Biochemist: The target is a GTP pyrophosphokinase family protein from Actinomycetes, possibly just one domain of it: MSSDDDATIQPAGLDPQQIREQFVQMRRLLMVYEHALQTVLLKVDLLRDEFRLERDYNPIEHVSSRVKSPQSITDKARRKGVAVTTESLRANILDIAGLRLICSFQNDIFQVRERLLTHGDLRLREERDYISNPKPNGYQSLHLLVEVPVYLAGGRQWVPVEIQLRTVAMDFWASLEHKIHYKYRGEVPPDLTSSLKLAADMASTMDRTMERLYEEVRSLQPPSEPTEADPMLPLFRALESASMLEQFTRRDDDE

The starting binder is a nanobody, numbered sequentially along its chain rather than by an antibody scheme: QVQLVESGGGLVQAGGSLRLSCAASGRTDSIYSMGWFRQAPGKERESVAAIYWISGSTHYADSVKGRFTISRDNSKNTVYLQMNSLKPEDTAVYYCAARVETDGWVRREYDYWGQGTQVTVSS

Modelled complex:
């Protein structure tokens, strides 16, 4: 069967103008999703800025985002048996917009989750904790399905955005699994499936080990004082540290 | 790999206009969005405007809203920044930047940058 069947098969009642109108509606839909995604990205940018002031490392290492292509959206709608209309797509295809946050440690994932949801401007619709309950193949991630308010001339719309939170190791594993799954068209050999599960267990062990080590190192330093709310205290301590470092650096250079 | 080449910079009197162009070449089918940034001497680089490839949505810094317009060519390989009502504080090197899609995902940081074009607005 050639591509002619796809080209000649049209839904009843659709003409070229109706197809153009559907294309325009898809572009409008995607514009709204891009706006919703940018709203969340701005919150993440501000949170990363706050972490830079609060900590000696940023818990959020990398940020990536996605908006599904019109073809991918249409293909998924057809497989699910749902109408290709703005209202039906928004109601039934919940992964049109996605955000991926790569965090340093597993505990950072849950801290970022709490900070993102604290002010109530994002509505949490669903949470799937694959860190505590990995998928059978070993997949680990925290998934938050949030609804983002977008203010349009016709009123406020709640737009779904899927947020995935992972460690670097979880993300590396997911990238490898995706490449293997794509190569085998979804029919991954059992011995590779077993090897992927073992790799996931090793990644989990690495994450726990590295986090435990970092916590041990941190416990050898004074914790941040409750007076860290005093804006002058951190500056004073930074100046003391810079003075000490400068003295050490001069001794090495001259001597 | 994407290459970006800016053009259209120059010297202009306050209140005047300039149009910057950014020609993209290479693997341009992967472009997700393009933007303009600027950096004045002694200052940090700041975002000016951005345009998203699929939707055509645009975003602007508050300091340029109403004066600057980002657009793209129907050929999809050239982005423009129309700068009207220019002020001396708009003086900077203007950079074009692109974000590309990898495996369906786009990093927050811009992946490719042009060499920049100088814009100077005289009093």
């Amino acid at each position: 069967m050639s591509s002619d069947d796809d080209a000649t098969i049209q839904p009843a009642g659709l003409d070229p103008q109706q197809i153009r109108e559907q294309f325009v509606q898809m572009r409008r839909l995607l514009m709204v999703y891009e706006h919703a995604l940018q709203t969340v990205l701005l919150k993440v940018d501000l949170l990363r800025d706050e972490f830079r002031l609060e900590r000696d490392y940023n818990p959020i290492e990398h940020v990536s985002s996605r908006v599904k292509s019109p073809q991918s959206i249409t293909d998924k709608a057809r497989r699910k048996g749902v109408a290709v209309t703005t209202e039906s797509l928004r109601a039934n295809i919940l992964d049109i917009a996605g955000l991926r946050l790569i965090c340093s440690f597993q505990n950072d994932i849950f801290q970022v989750r709490e900070r993102l949801l604290t002010h109530g401007d994002l509505r949490l619709r669903e949470e799937r904790d694959y860190i505590s309950n990995p998928k059978p193949n070993g997949y680990q991630s925290l998934h938050l399905l949030v609804e983002v308010p977008v203010y349009l001339a016709g009123g406020r719309q709640w737009v779904p955005v899927e947020i995935q939170l992972r460690t670097v190791a979880m993300d590396f594993w997911a990238s490898l699994e995706h490449k293997i799954h794509y190569k085998y068209r979804g029919e991954v050999p059992p011995d590779l499936t077993s090897s992927l599960k073992l790799a996931a267990d090793m990644a989990s062990t690495m994450d726990r080990t590295m986090e435990r080590l970092y916590e041990e190192v941190r416990s050898l330093q004074p914790p941040s004082e409750p007076t860290e709310a005093d804006p002058m205290l951190p500056l004073f301590r930074a100046l003391e540290s810079a003075s000490m470092l400068e003295q050490f650096t001069r001794r090495d250079d001259d001597e | 790999q994407v290459q970006l080449v800016e053009s259209g910079g120059g010297l202009v009197q306050a209140g005047g206009s300039l149009r910057l162009s950014c020609a993209a070449s290479g693997r341009t089918d992967s472009i997700y969005s393009m933007g303009w940034f600027r950096q004045a001497p002694g200052k940090e680089r700041e975002s000016v405007a951005a345009i998203y490839w699929i939707s055509g949505s645009t975003h602007y810094a508050d300091s340029v809203k109403g004066r600057f317009t980002i657009s793209r060519d129907n050929s999809k390989n050239t982005v423009y920044l129309q700068m009207n009502s220019l002020k001396p504080e708009d003086t900077a090197v203007y950079y074009c930047a692109a974000r590309v899609e990898t495996d369906g995902w786009v990093r927050r940081e811009y992946d490719y940058w042009g060499q920049g074009t100088q814009v100077t607005v005289s009093s």

Where does it sit?

Structural biologist: Every structure and outcome here is computed, not measured. The site combines a target helix bearing M31, E34, Q38, L41 and D45 with neighbouring strands, including V63 to V67. The nanobody's CDR2 lies against the helix and nearby P70. Its CDR3 forms backbone hydrogen bonds with target V63 and S65, much like an extra strand.

Biochemist: Start with R108Y in CDR3. The arginine packs against target L41 and V63, forms a salt bridge with D45, and makes the backbone bond to V63. How does the mutation affect affinity?

Structural biologist: Predicted affinity decreases, so the start remains our baseline. The mutant has no reliable placement on the target. Tyrosine could still pack, but probably cannot make up for the lost charge pairing with D45.

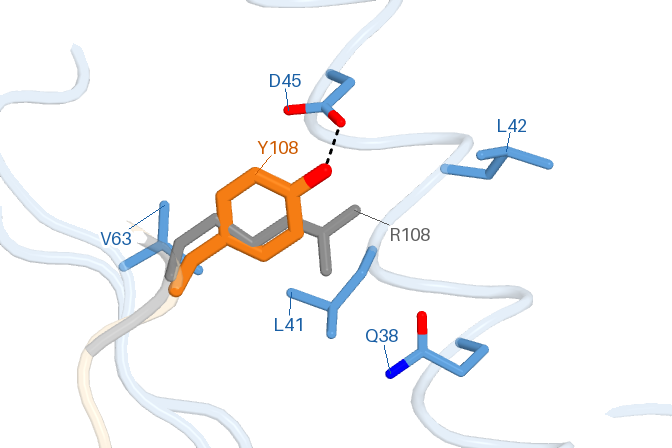
R108Y beside target Q38, L41, L42, D45 and V63, with the old side chain gray, the new one orange and target residues blue. Here and below, any dashes link polar atoms that lie close in one sampled model; the text counts only contacts that most of the models share.

Biochemist: Y32 in CDR1 only grazes target E34 and V67. Should Y32L go into affinity maturation?

Structural biologist: No, it is predicted to undermine binding, and the model cannot settle on a pose. Such faint contacts don't explain the loss.

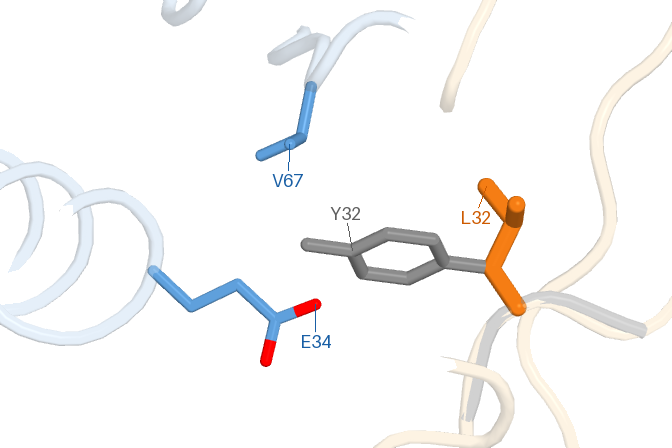
Y32L laid onto the earlier design's pose, near target E34 and V67.

Biochemist: Take Y52F/W105Y/R108E. Y52 in CDR2 packs against target E34 and Q38 and hydrogen-bonds to Q38. W105 in CDR3 nestles among target S64, S65, R66, G98, L99, R100 and Q164, while R108 pairs with D45. Is binding tightened or loosened?

Structural biologist: Loosened, by the look of the prediction, and the docking is uncertain. The mutant removes a hydroxyl, shrinks a well-packed ring and puts an acid near target D45. Any of these could be responsible.

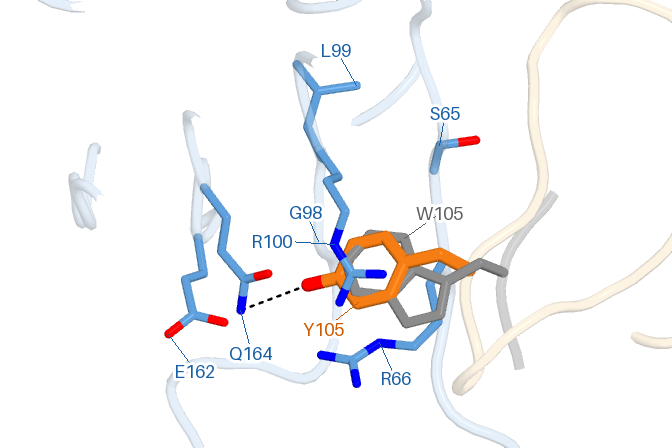
W105Y among target S65, R66, G98, L99, R100, E162 and Q164.

Biochemist: S55 in CDR2 rests on target M31 and hydrogen-bonds to E34. Would you class binding with S55G as increased, decreased or unchanged?

Structural biologist: Increased, as modelled, so this becomes the baseline. Glycine makes no lasting contact, and the pose shifts. Nanobody R107 now packs against target H62, while Y52 loses its packing on E34 and its bond to Q38. Glycine may let the loop settle more comfortably, but the contacts alone don't account for the gain.

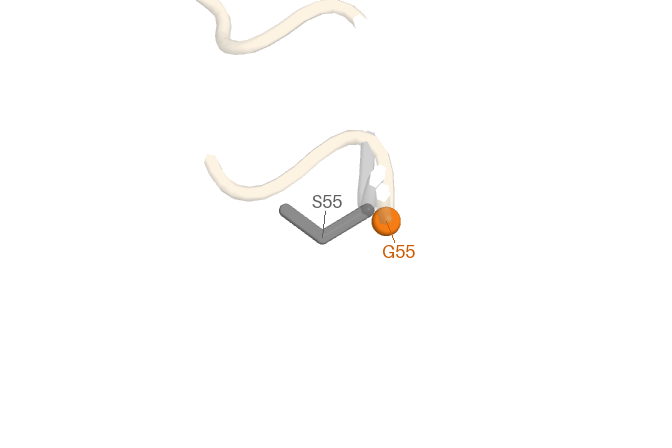
S55G, with the old binder laid onto the new pose and no target residue close enough to draw.

Biochemist: I'm tempted to drop D103S/W105F. In CDR3, D103 merely brushes target H178, and W105 sits against the strands. Would I miss a better binder?

Structural biologist: No, drop it; predicted binding declines steeply, with no dependable pose. I suspect phenylalanine covers too little of the surface that tryptophan fills, though the two mutations aren't separated.

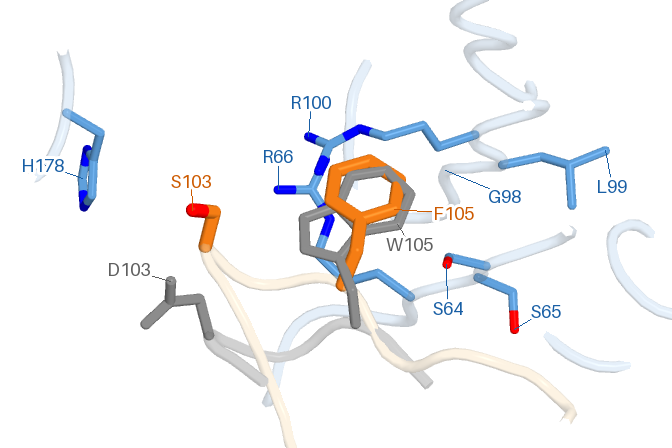
W105F and D103S with target S64, S65, R66, G98, L99, R100 and H178.

Biochemist: Evaluate D103I/R107N. Besides D103's light touch on target H178, R107 in CDR3 packs against and hydrogen-bonds to target H62.

Structural biologist: Computed affinity decreases, and the baseline stays. The pose shifts, I103 finds no regular partner, and N107 only skims target V63 and S64. Nanobody Y32 gains a hydrogen bond to target E34. Asparagine may be too short to reach H62, but the isoleucine could also contribute.

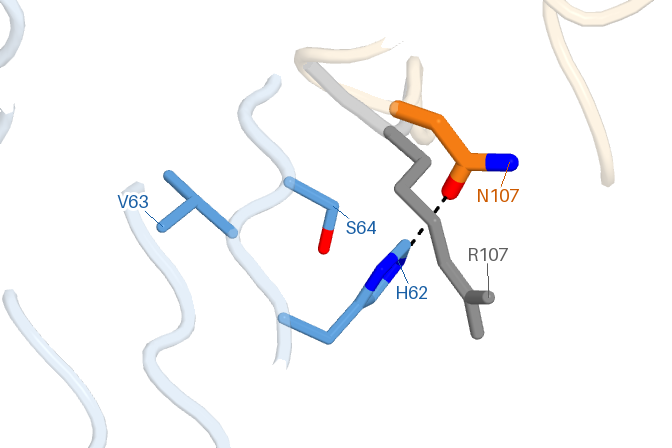
R107N beside target H62, V63 and S64.

Biochemist: Should D103G/G104L go forward? D103 is just within reach of target H178, and its neighbour G104 of target S65 and R66.

Structural biologist: No, it seems to undermine predicted binding badly, and no convincing complex emerges. Glycine allows backbone angles that leucine disfavors, so G104L might distort the turn leading into W105. Extra flexibility from D103G is another possibility.

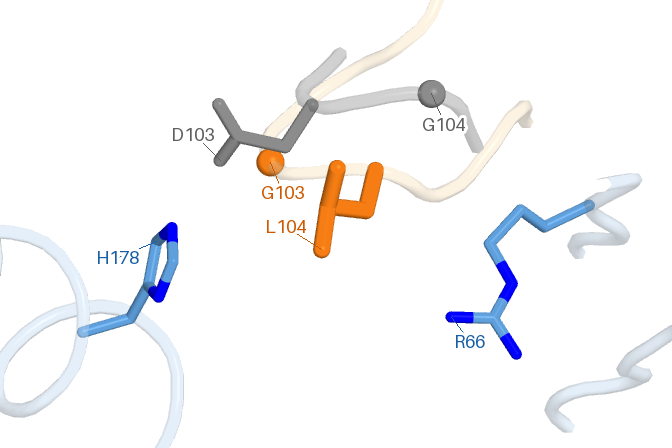
G104L and D103G near target R66 and H178.

Biochemist: What about W105E alone, replacing the ring that lies against target S64 to R66, G98 to R100, and Q164? Tighter or looser?

Structural biologist: Much looser in the prediction, with no trustworthy pose, so we keep tryptophan. Target R66 and R100 might seem to invite an acid, but this spot apparently wants a broad, flat surface. That also fits the mutants carrying the smaller tyrosine and phenylalanine rings.

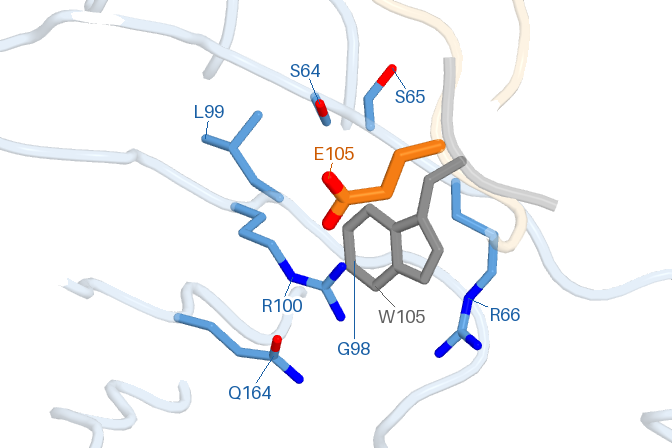
W105E laid onto the earlier design's pose, with target S64, S65, R66, G98, L99, R100 and Q164.

Biochemist: Classify I54Y/S57Y/E109S. In the baseline, I54 and S57 in CDR2 have no consistent target contacts. E109 in CDR3 forms a salt bridge with target R48 and hydrogen-bonds to the V63 backbone.

Structural biologist: Predicted binding is greatly increased, and all three enter the baseline. The pose shifts. Y54 packs against target L30, K68, S69 and P70, and Y57 lies along the helix on M31, E34, H35 and Q38. Nanobody Y32 and Y52 both pack against target E34, with Y32 also hydrogen-bonding to it. S109 makes no stable contact, and R107 leaves target H62. The new rings plausibly cover enough surface to outweigh the lost salt bridge, but no mutation can be credited alone.

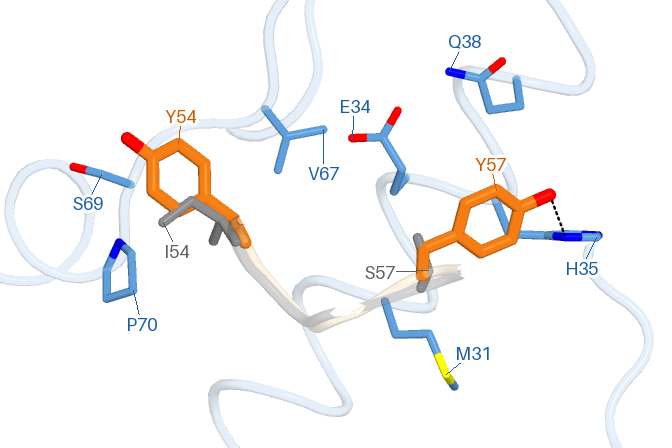
I54Y and S57Y with target M31, E34, H35, Q38, V67, S69 and P70, the old binder laid onto the new pose.

Biochemist: Would skipping M34I/R108D cost me a better binder? The nanobody's M34, in CDR1, stays clear of the target. R108 keeps its contacts with target L41, V63 and D45, and now hydrogen-bonds to Q38.

Structural biologist: No, expected binding falls sharply, and the model cannot place it with confidence. Aspartate would face target D45 with like charge and lack arginine's reach. That fits the other R108 replacements, although M34I is mixed in here.

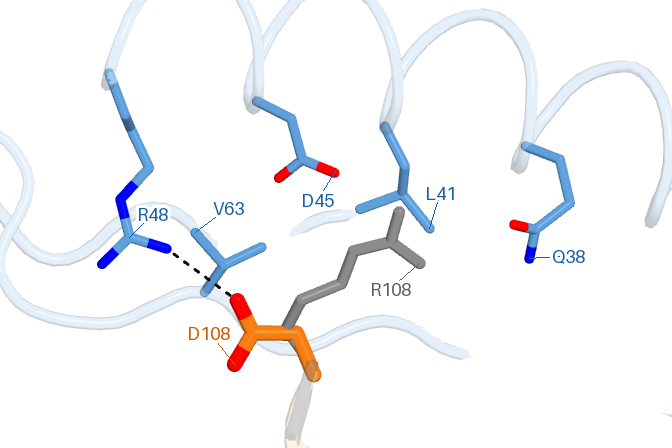
R108D beside target Q38, L41, D45, R48 and V63.

Biochemist: Now evaluate M34I/H59Q. Neither the nanobody's M34 nor H59, in CDR2, touches the target consistently.

Structural biologist: Predicted affinity increases, and both join the baseline. Q59 packs against target Q38, while I34 stays off the interface. The flexible, polar glutamine may suit that polar part of the helix, though its share isn't isolated. Since M34I is tolerated here, R108D looks the likelier cause of the previous loss.

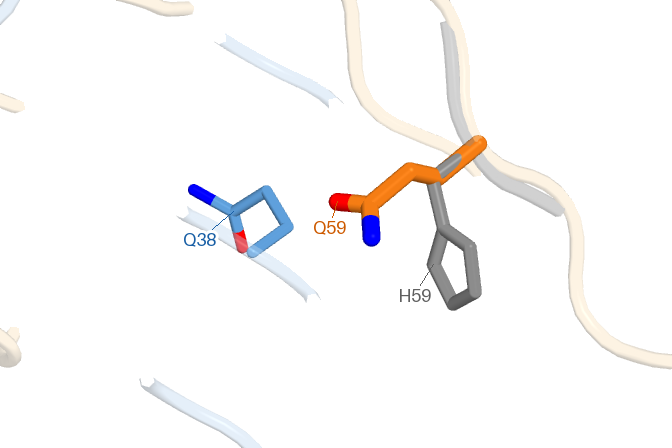
H59Q beside target Q38.

Biochemist: Nanobody Y32 now packs against target E34 and hydrogen-bonds to both E34 and the V67 backbone. Should Y32R go into maturation?

Structural biologist: Yes, it seems to boost modelled binding, and it becomes the baseline. R32 holds no persistent contact, while R108's hydrogen bond to target Q38, which comes and goes between models, reappears. A positive charge near target E34 could help in a way leucine could not, but no steady salt bridge supports that, so the gain is largely unexplained.

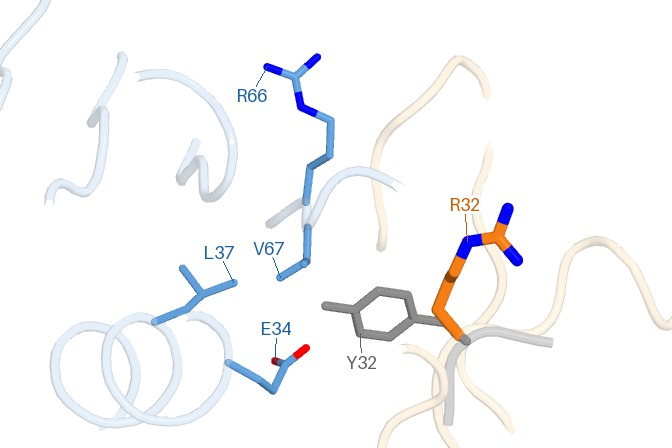
Y32R near target E34, L37, R66 and V67.

Biochemist: Y57 lies on target M31, E34, H35 and Q38. Does Y57E tighten or loosen binding?

Structural biologist: It is predicted to loosen it greatly, so tyrosine stays. Glutamate still packs against target E34 and H35 and gains a hydrogen bond to H35, but loses M31 and Q38. One bond probably cannot replace the ring's coverage, especially with an acid placed beside E34.

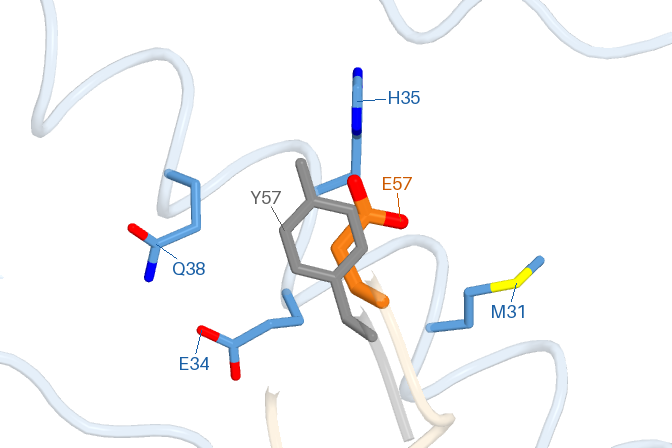
Y57E against target M31, E34, H35 and Q38.

Biochemist: How would you classify Y52R/D103G? Y52 again packs against target E34 and Q38 and hydrogen-bonds to Q38, while D103 has no regular contact now.

Structural biologist: Strongly decreased, according to the model. Neither new residue engages the target steadily. Nanobody R107 regains target H62, but Y54 loses K68, and Y57 loses M31 and H35. The damage seems to spread through CDR2, which points toward Y52R without isolating it.

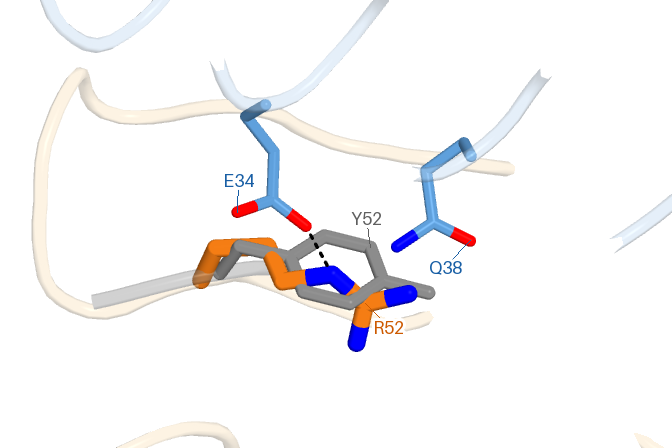
Y52R beside target E34 and Q38.

Biochemist: And Y52R alone, replacing that same ring on target E34 and Q38? Would I miss a better binder by dropping it?

Structural biologist: No, predicted binding declines steeply, and the baseline stands. The nanobody adopts a different pose, with R52 making no lasting contact, so this mutation is harmful even without D103G. Arginine might look like a partner for target E34, but the tyrosine probably provides a shape and hydrogen bond that help seat the loop.

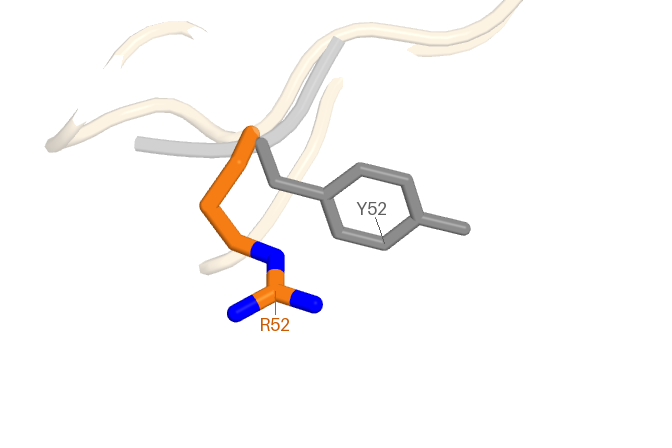
Y52R, with the old binder laid onto the new pose and no target residue near enough to draw.

Biochemist: Which design comes out best overall?

Structural biologist: The one carrying Y32R/M34I/I54Y/S55G/S57Y/H59Q/E109S. It is predicted to bind far better than the start, with a confidently modelled interface: QVQLVESGGGLVQAGGSLRLSCAASGRTDSIRSIGWFRQAPGKERESVAAIYWYGGYTQYADSVKGRFTISRDNSKNTVYLQMNSLKPEDTAVYYCAARVETDGWVRRSYDYWGQGTQVTVSS

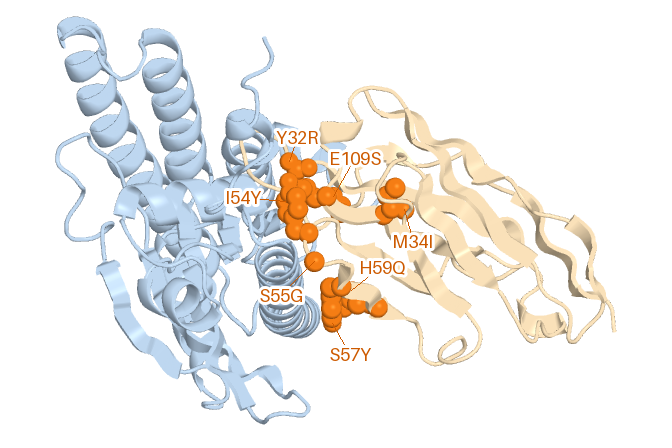
The whole final complex, target pale blue and binder pale orange, with side chains that differ from the start as orange spheres.

Biochemist: So what does this target want from a binder?

Structural biologist: In CDR2, the predictions favor tyrosines: Y52 on target E34 and Q38, Y57 along the helix from M31 to Q38, and Y54 against L30 and K68 to P70. In CDR3, they favor the large ring of W105 against the strands, and the long, positive R108 reaching over target L41 to D45. The backbones of nanobody V106 and R108 pair with target S65 and V63. Glycine at nanobody position 55 and arginine at 32 also help, for less obvious reasons.

They disfavor acids at nanobody positions 57, 105 and 108, arginine at 52, and tyrosine at 108. Smaller rings at 105 and changes to D103, G104 or R107 also fare poorly, though only combinations support that. Above all, avoid trading a well-packed ring for a charge just because an opposite charge lies nearby.